# Design review: a minibinder for a Flectobacillus transglutaminase-like domain-containing protein

The starting design was a three-helix, 66-residue minibinder modelled against a transglutaminase-like domain-containing protein from Flectobacillus.

Starting design: MTERQAEYLRGLLADAREALEQAEAEGDPLSRQQAREVKEALEEIMQVPDVPQDLRPTMFELVYFL

Target, possibly one domain of the full protein: MRTFPNLTEPKKTDFIELINYSGDDTFNLITQNLIPKSIEQTTALSNQFKLYSGVVLCQKIYEFCRAYINYRFDKEGTEQIRLPRRTWSDRQKGVDCEDFTIFISSILHNLKVNHTIKMVDFGQGWQHIYVVVSDIVLDPVQDKFNYEDTYEIAREYDYKFSQLGSLGRSLSITSSEKQFVQQVQLELERNEKHNKRSIENLLVNLESRTKRISKNSQN

Structure prediction before any mutation:
Amino acid sequence: MRTFPNLTEPKKTDFIELINYSGDDTFNLITQNLIPKSIEQTTALSNQFKLYSGVVLCQKIYEFCRAYINYRFDKEGTEQIRLPRRTWSDRQKGVDCEDFTIFISSILHNLKVNHTIKMVDFGQGWQHIYVVVSDIVLDPVQDKFNYEDTYEIAREYDYKFSQLGSLGRSLSITSSEKQFVQQVQLELERNEKHNKRSIENLLVNLESRTKRISKNSQN
Amino acid sequence: MTERQAEYLRGLLADAREALEQAEAEGDPLSRQQAREVKEALEEIMQVPDVPQDLRPTMFELVYFL
Repeated sequence: MRTFPNLTEPKKTDFIELINYSGDDTFNLITQNLIPKSIEQTTALSNQFKLYSGVVLCQKIYEFCRAYINYRFDKEGTEQIRLPRRTWSDRQKGVDCEDFTIFISSILHNLKVNHTIKMVDFGQGWQHIYVVVSDIVLDPVQDKFNYEDTYEIAREYDYKFSQLGSLGRSLSITSSEKQFVQQVQLELERNEKHNKRSIENLLVNLESRTKRISKNSQN
Repeated sequence: MTERQAEYLRGLLADAREALEQAEAEGDPLSRQQAREVKEALEEIMQVPDVPQDLRPTMFELVYFL
């Protein structure tokens, strides 16, 4: 089994357990302390994404997280927060929304991509945290790309760099119904309908292209 | 994705790994283009929402690390 470089050997300081912290205190710790400390851990990994931009960049990061890192709720009453090396180490057991957020933000910092950390309250206290890039929701906890549930209150923290590589920049605008979500959702629905009829064609295409390489080498 | 399709994909990923390693070893322009075409096909399959989770790391590795 191959491992990804620079995400091995977590230290004790890569795992933080909080007891009796408020959601606001946790948000401040994540945005002002833990994310800055995480940047060095994903320098090499972030290079895998450096040629992408805009929606494609967000989609590739989403797919990476969904492909490699399982989701699991933290136990009630205890907040467990992981820096990227520890998230990578625990990926099979699963990690929670804070851990994904730190992981993704560290990658975006290395790429110098403007983004927002967003924490939302669905009506029962601060319950969920994720990343937003130019109105694109980047949340691997959701099984849909660019999707957020309706929330009552949001708190945001912006990271701004030079204008490199991102489509559109907007200040954080709270919106219960972003038109952006509808537009991307319609595109995903069209792709899903097409995919139901074409999975077999995708597999045959992969097989055909693979066999071309083998035939050439015999010549 | 059906269980049969998933098993078929698992075999195809093994074949794709061998082919991509071969193309990398040869390194000529035709081999590089053919490797790119295999990676494009893998990227399309990665967008299928119900690909088995245990196969996704392999597909990612083949596209980005090989």

Binder helices 1 and 2 lay along the target helix running from I199 to S217, covering its hydrophobic I199, L202, L203, L206 and I213. Binder E37 and E40 formed salt bridges with target R212 and R209, respectively. Helix 3 reached a second patch at target A67 and Y68.

All structures and binding outcomes here were predicted computationally, not measured.

## 1. A19M/V38Y

The predicted verdict on A19M/V38Y was detrimental, and the starting design stayed. Binder A19 had rested against target I213, and V38 against target R209. The mutant could not be placed reliably, perhaps because the larger side chains did not fit between the helices.

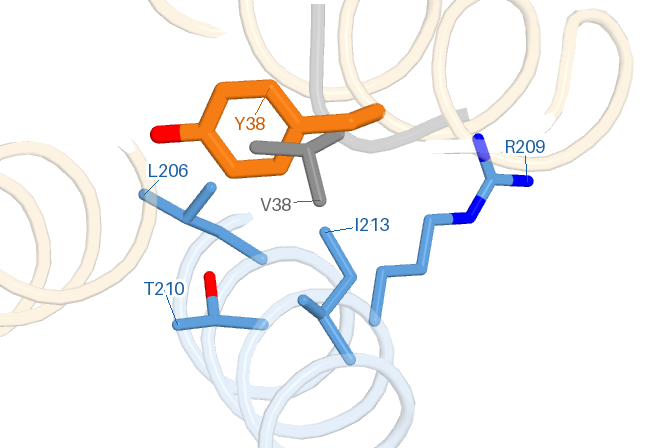
V38Y overlaid on the earlier pose near target L206, R209, T210 and I213, with the old side chain gray, the new one orange and target residues blue. In every panel, a dashed line is a polar contact in that particular model; the text counts only contacts that most of the models share.

## 2. A16Y/R17E/E44R

What A16Y/R17E/E44R did, basically, was sharply reduce predicted binding, so it was dropped. Binder A16 had grazed target T210, R17 had no stable partner, and E44 had leaned on target L202. No dependable pose emerged. Crowding by tyrosine or either charge reversal could have been responsible.

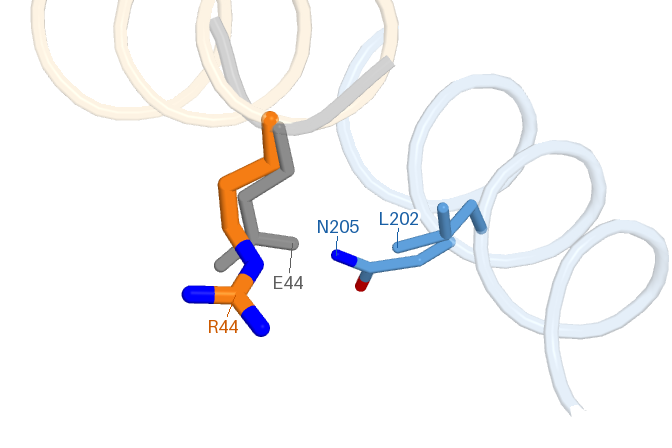
E44R overlaid on the earlier pose beside target L202 and N205.

## 3. L9E/D15E/A35E

Once L9E/D15E/A35E was made, the modelled interaction was severely undermined, and the edits were discarded. Binder L9 had packed against target L203, while D15 and A35 only brushed target T210 and I213. The mutant's placement was uncertain. One plausible cost was burying a carboxylate where two leucines had met.

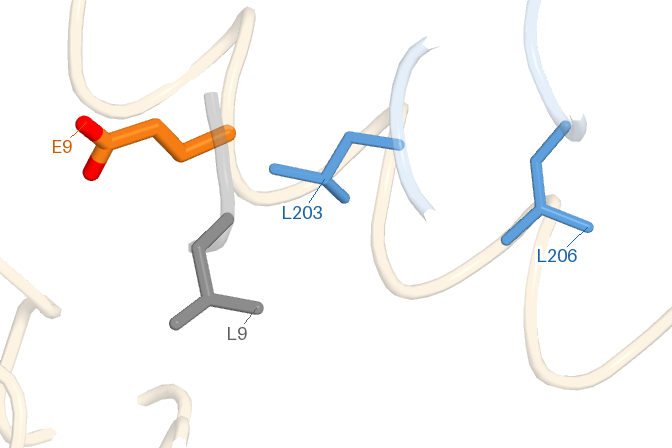
L9E beside target L203 and L206.

## 4. F60W/Y64A

F60W/Y64A was judged inconsequential for predicted binding and was not kept. On binder helix 3, F60 had touched target Y68. Tryptophan instead hydrogen-bonded to target N70 and lay against N70 and Q92, possibly an even trade. Binder position 64 had no lasting contact before or after.

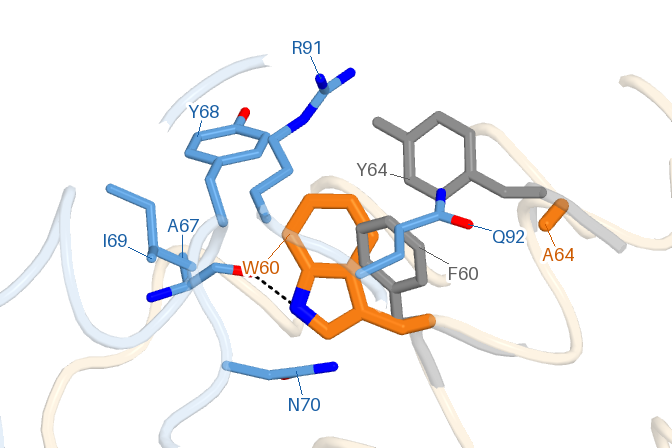
F60W/Y64A near target Y68, N70 and Q92, with the old binder overlaid on the new pose.

## 5. Q34M/E44Q/F65N

What Q34M/E44Q/F65N did was boost predicted binding, making it the best design so far. On binder helix 2, Q34 had touched target I213 and hydrogen-bonded to N216. Methionine gave up that bond but packed against target R212, I213 and N216, suggesting that a flexible nonpolar chain suited the spot. Binder Q44 kept the contact with target L202, and position 65 stayed unengaged, though either edit may have contributed.

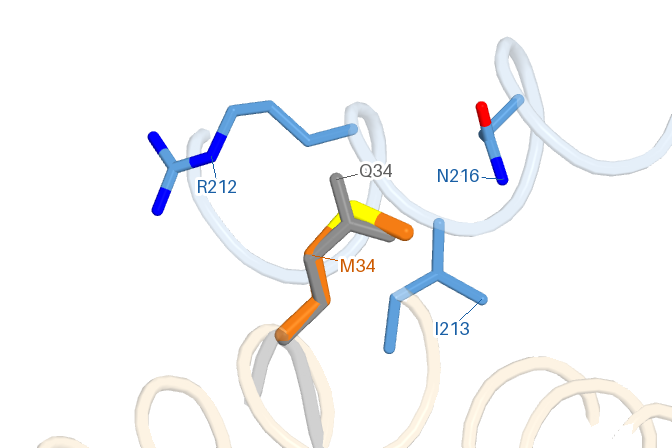
Q34M beside target R212, I213 and N216, with the old binder overlaid.

## 6. L9I/E26D/S31Q

With L9I/E26D/S31Q in place, the predicted interaction weakened, and the mutant was set aside. Binder I9 still met target L203, D26 lost a faint contact with target S217, and Q31 turned a light touch on target N216 into a hydrogen bond. However, binder M1 and Q5 lost their packing against target I199, and Q5 against L203 too. The β-branched isoleucine may have disturbed the start of helix 1.

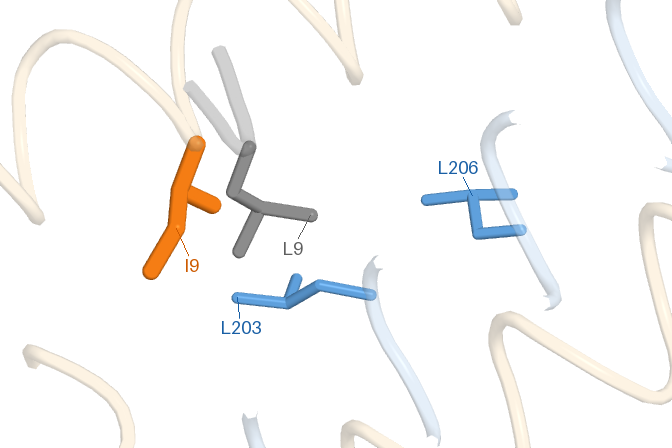
L9I beside target L203 and L206.

## 7. I45F/V48A

The computed verdict on I45F/V48A was strongly detrimental, and neither edit was kept. Binder I45 had covered target L202 and L206, and V48, in the following loop, had met target I199. The mutant found no reliable pose. The ring may have crowded the leucines, or alanine may have left I199 poorly covered.

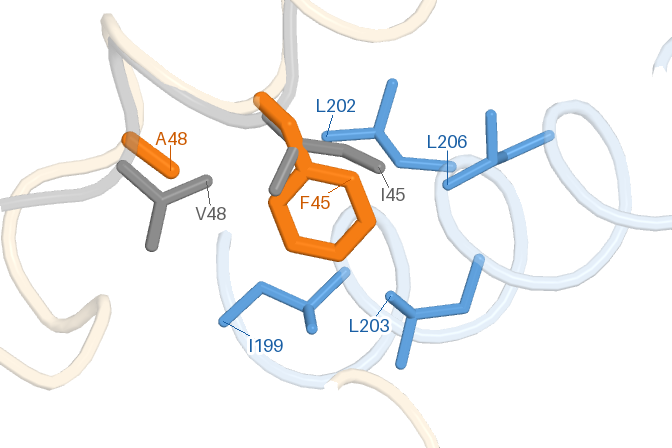
I45F/V48A overlaid on the earlier pose near target I199, L202, L203 and L206.

## 8. E37D/Q44Y/R56M

In essence, E37D/Q44Y/R56M cut predicted binding steeply and was rejected. Binder E37 had engaged target R209 and R212, Q44 had touched target L202, and R56 had hydrogen-bonded to the backbone of target R66 and A67. The new contacts could not be trusted, but aspartate has less reach than glutamate, and methionine cannot replace arginine's side-chain hydrogen bonds.

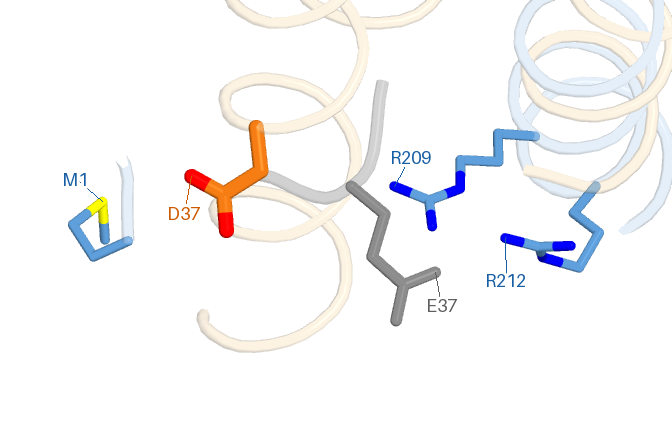
E37D overlaid on the earlier pose beside target R209 and R212.

## 9. M1H/Q5R/M34E

Once M1H/Q5R/M34E was introduced, the computed interaction was much weaker, and the edits were dropped. Binder M1 and Q5 had shared target I199, with Q5 also touching L203 and hydrogen-bonding to E200. No clear pose remained. Replacing binder M34 with a charge beside target I213 may have hurt, as may either N-terminal edit.

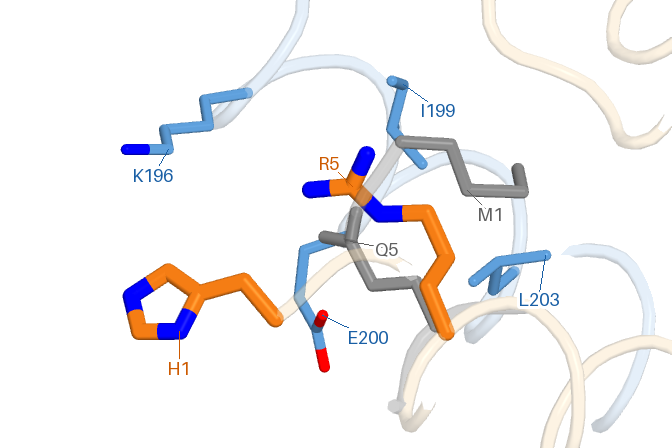
M1H/Q5R overlaid on the earlier pose near target K196, I199, E200 and L203.

## 10. M34Q/E37Y/E43A

M34Q/E37Y/E43A came out detrimental to predicted binding and was not retained. Binder Q34 held only target I213. Y37 kept its contacts with target R209 but, being uncharged, lost the salt bridge to R212, and A43 lost one to target R2. The binder shifted, bringing V38 onto target I213 while giving up contacts with target E63, R66 and Y68. Reduced packing and charge pairing were both plausible causes.

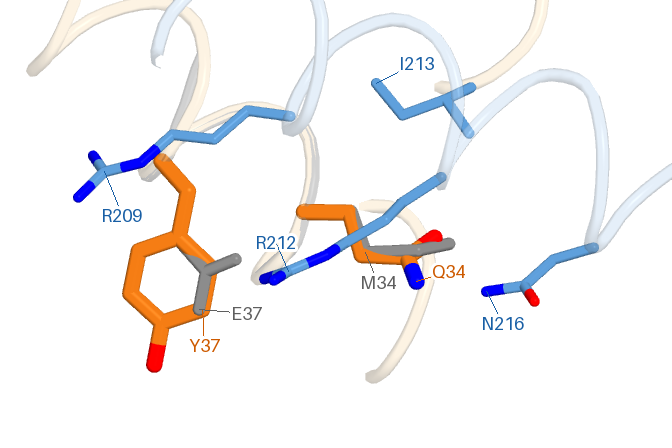
M34Q/E37Y near target R209, R212, I213 and N216, with the old binder overlaid.

## 11. E40L/R56I/Y64L

What E40L/R56I/Y64L did was greatly reduce expected binding, so it was discarded. Binder E40 had paired with target R209, R56 had bonded to the target backbone at R66 and A67, and Y64 had hydrogen-bonded to target R2. Aliphatic side chains can make none of those bonds, which may explain why the mutant had no convincing placement.

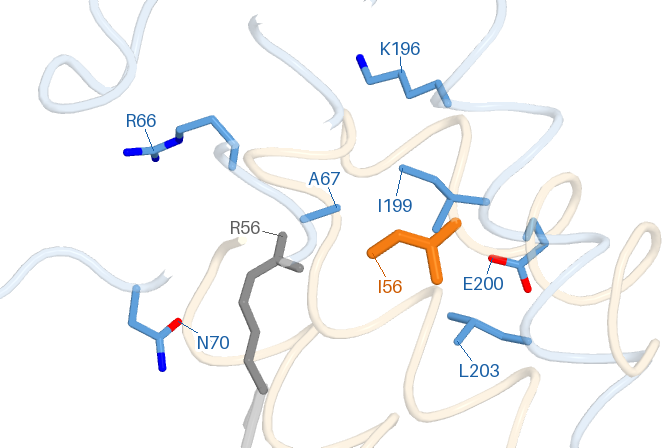
R56I overlaid on the earlier pose, with target R66, A67 and N70.

## 12. Q5E/Y8M/E43Q

Once Q5E/Y8M/E43Q was made, the predicted interaction was greatly strengthened, and this became the best design so far. Binder E5 still packed against target I199 and L203, but its charge now sat near E200, formerly a hydrogen-bond partner. M8 kept target L203 and lost E207. Neither change readily explained the gain.

Binder Q43 exchanged the salt bridge to target R2 for a hydrogen bond to target E63, which a glutamate would tend to repel. The pose moved: binder M46, Q47 and P49 met target E63, L188 and D143, respectively, while earlier contacts of binder Q47, P49 and R56 lapsed. This reseating may have supplied the benefit.

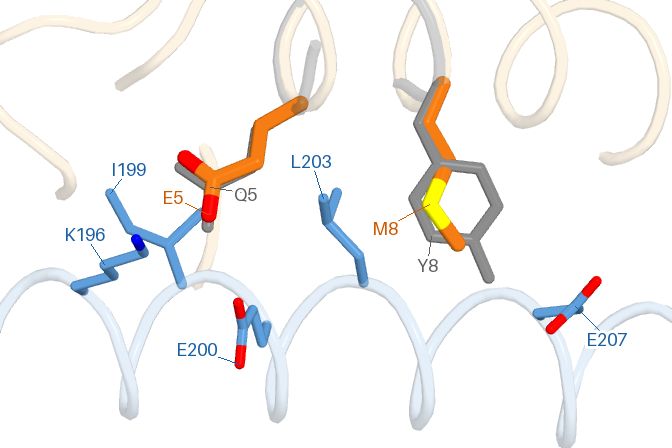
Q5E/Y8M near target I199, E200, L203 and E207, with the old binder overlaid.

## 13. L30K/V48K

The predicted verdict on L30K/V48K was heavily detrimental, and it was dropped. Binder position 30 still only skimmed target N216. K48 kept target I199, added L202 and hydrogen-bonded to N195. Yet the binder moved, losing E5's contact with target I199 and those of Q43 and M46 with target E63. The long, charged lysine may have made its contacts at its neighbours' expense.

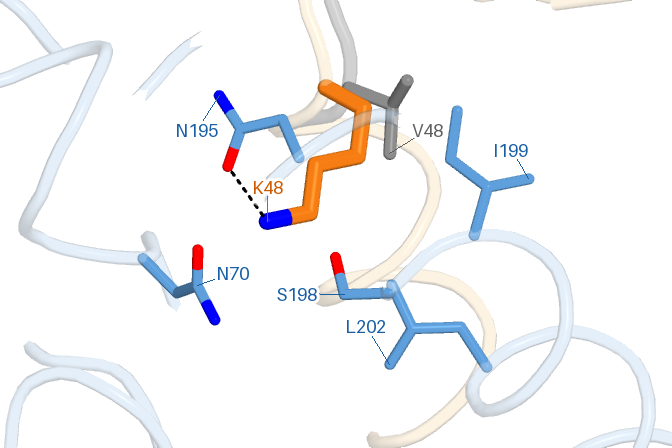
V48K near target N195, I199 and L202, with the old binder overlaid.

## 14. L55A/P57I

Basically, L55A/P57I raised predicted binding and became the best design so far. Binder position 55 had no steady partner either way. P57 had touched target A67 and Y68, whereas I57 touched only Y68. Binder Q53 moved its hydrogen bond from the backbone of target R66 to that of Y68, and E61 also bonded to Y68. Binder E5 and P49 lost target L203 and D143. Removing proline, which lacks a backbone NH, may have let helix 3 settle better.

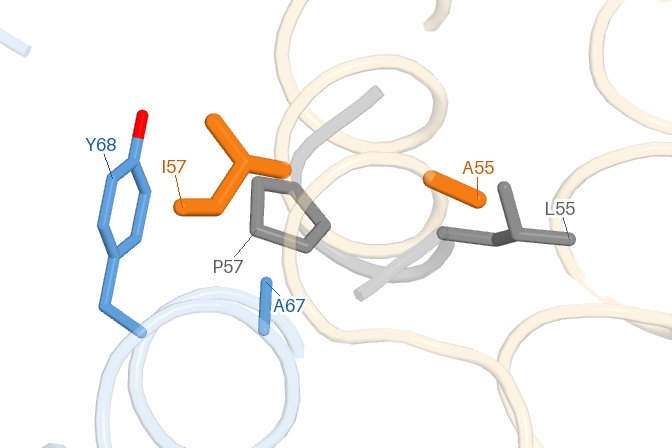
L55A/P57I with target A67 and Y68.

## 15. L30Y/A41I

After L30Y/A41I, the modelled interaction was badly undermined, and the edits were not kept. Binder Y30 pressed more fully on target N216. Where A41 had met only target L206, isoleucine also reached N205 and R209. Despite some gains nearby, binder A23 left target I213, and E37 traded its packing and backbone hydrogen bond with target R209 for a salt bridge. Added bulk may have wedged the helices apart.

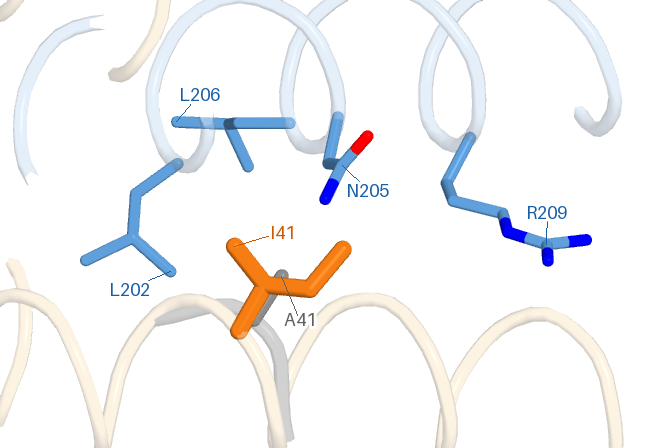
A41I near target L202, N205, L206 and R209, with the old binder overlaid.

## 16. M8K/A19L/A41W

M8K/A19L/A41W was rated detrimental to predicted binding and set aside. Binder K8 swapped packing on target L203 for a salt bridge to E207, and L19 reached target T210 as well as I213. W41 spread over target L202, N205, L206 and R209, hydrogen-bonding to L202's backbone. Binder E37 gained a salt bridge to target R209, but Q22 and A23 lost target S217 and I213. The larger residues may have lifted the end of helix 1.

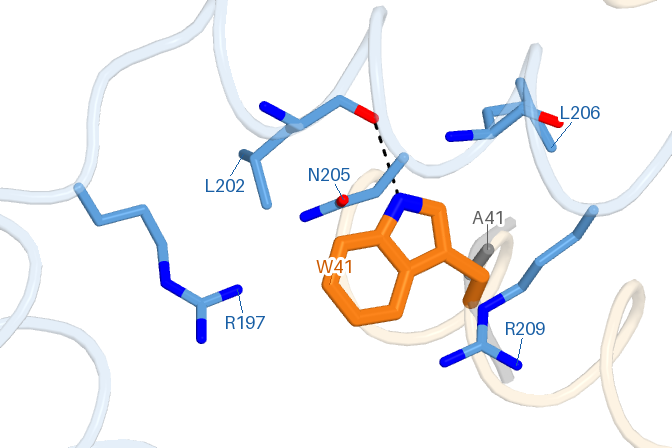
A41W near target L202, N205, L206 and R209.

## The final design

The best design overall was mutant 14, carrying Q5E/Y8M/Q34M/E43Q/E44Q/L55A/P57I/F65N. Its predicted binding was far better than the start's, and its interface was modelled with confidence.

Final sequence: MTEREAEMLRGLLADAREALEQAEAEGDPLSRQMAREVKEALQQIMQVPDVPQDARITMFELVYNL

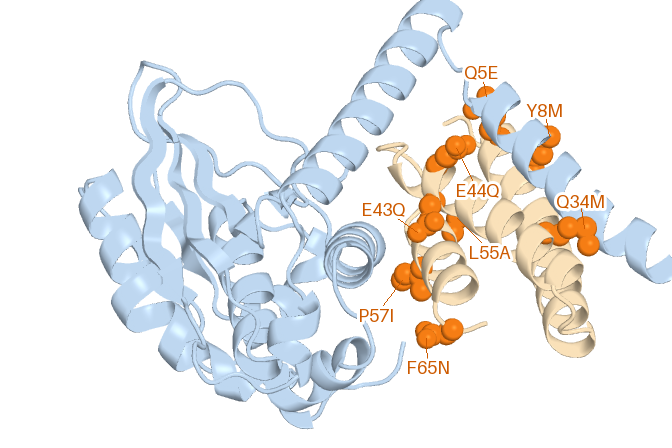
The final complex, with the target pale blue, the binder pale orange and side chains changed from the start as orange spheres.

## What this target wants from a binder

Every mutant combined edits, so preferences at single positions are inferences.

Along the target's I199–I213 stripe, the predictions favored nonpolar side chains at binder M1, M8, L9, L12, M34, L42, I45 and V48, with small ones at A19, A23, V38 and A41. They also favored keeping binder E37 and E40 opposite target R212 and R209.

At the second patch, they favored neutral, polar Q43 facing target E63, and R56 donating hydrogen bonds near target R66 and N70. Binder Q53, I57 and E61 gathered around target Y68, while the aromatic F60 and Y64 covered the surface around target K60 and E63.

The predictions went against mutants that enlarged binder positions 19, 38, 41 or 45, put charges at 9, 34 or 48, or replaced E37, E40 or R56. Extra contacts at an edited residue were a poor guide when others were lost, so the fit is best judged across both patches.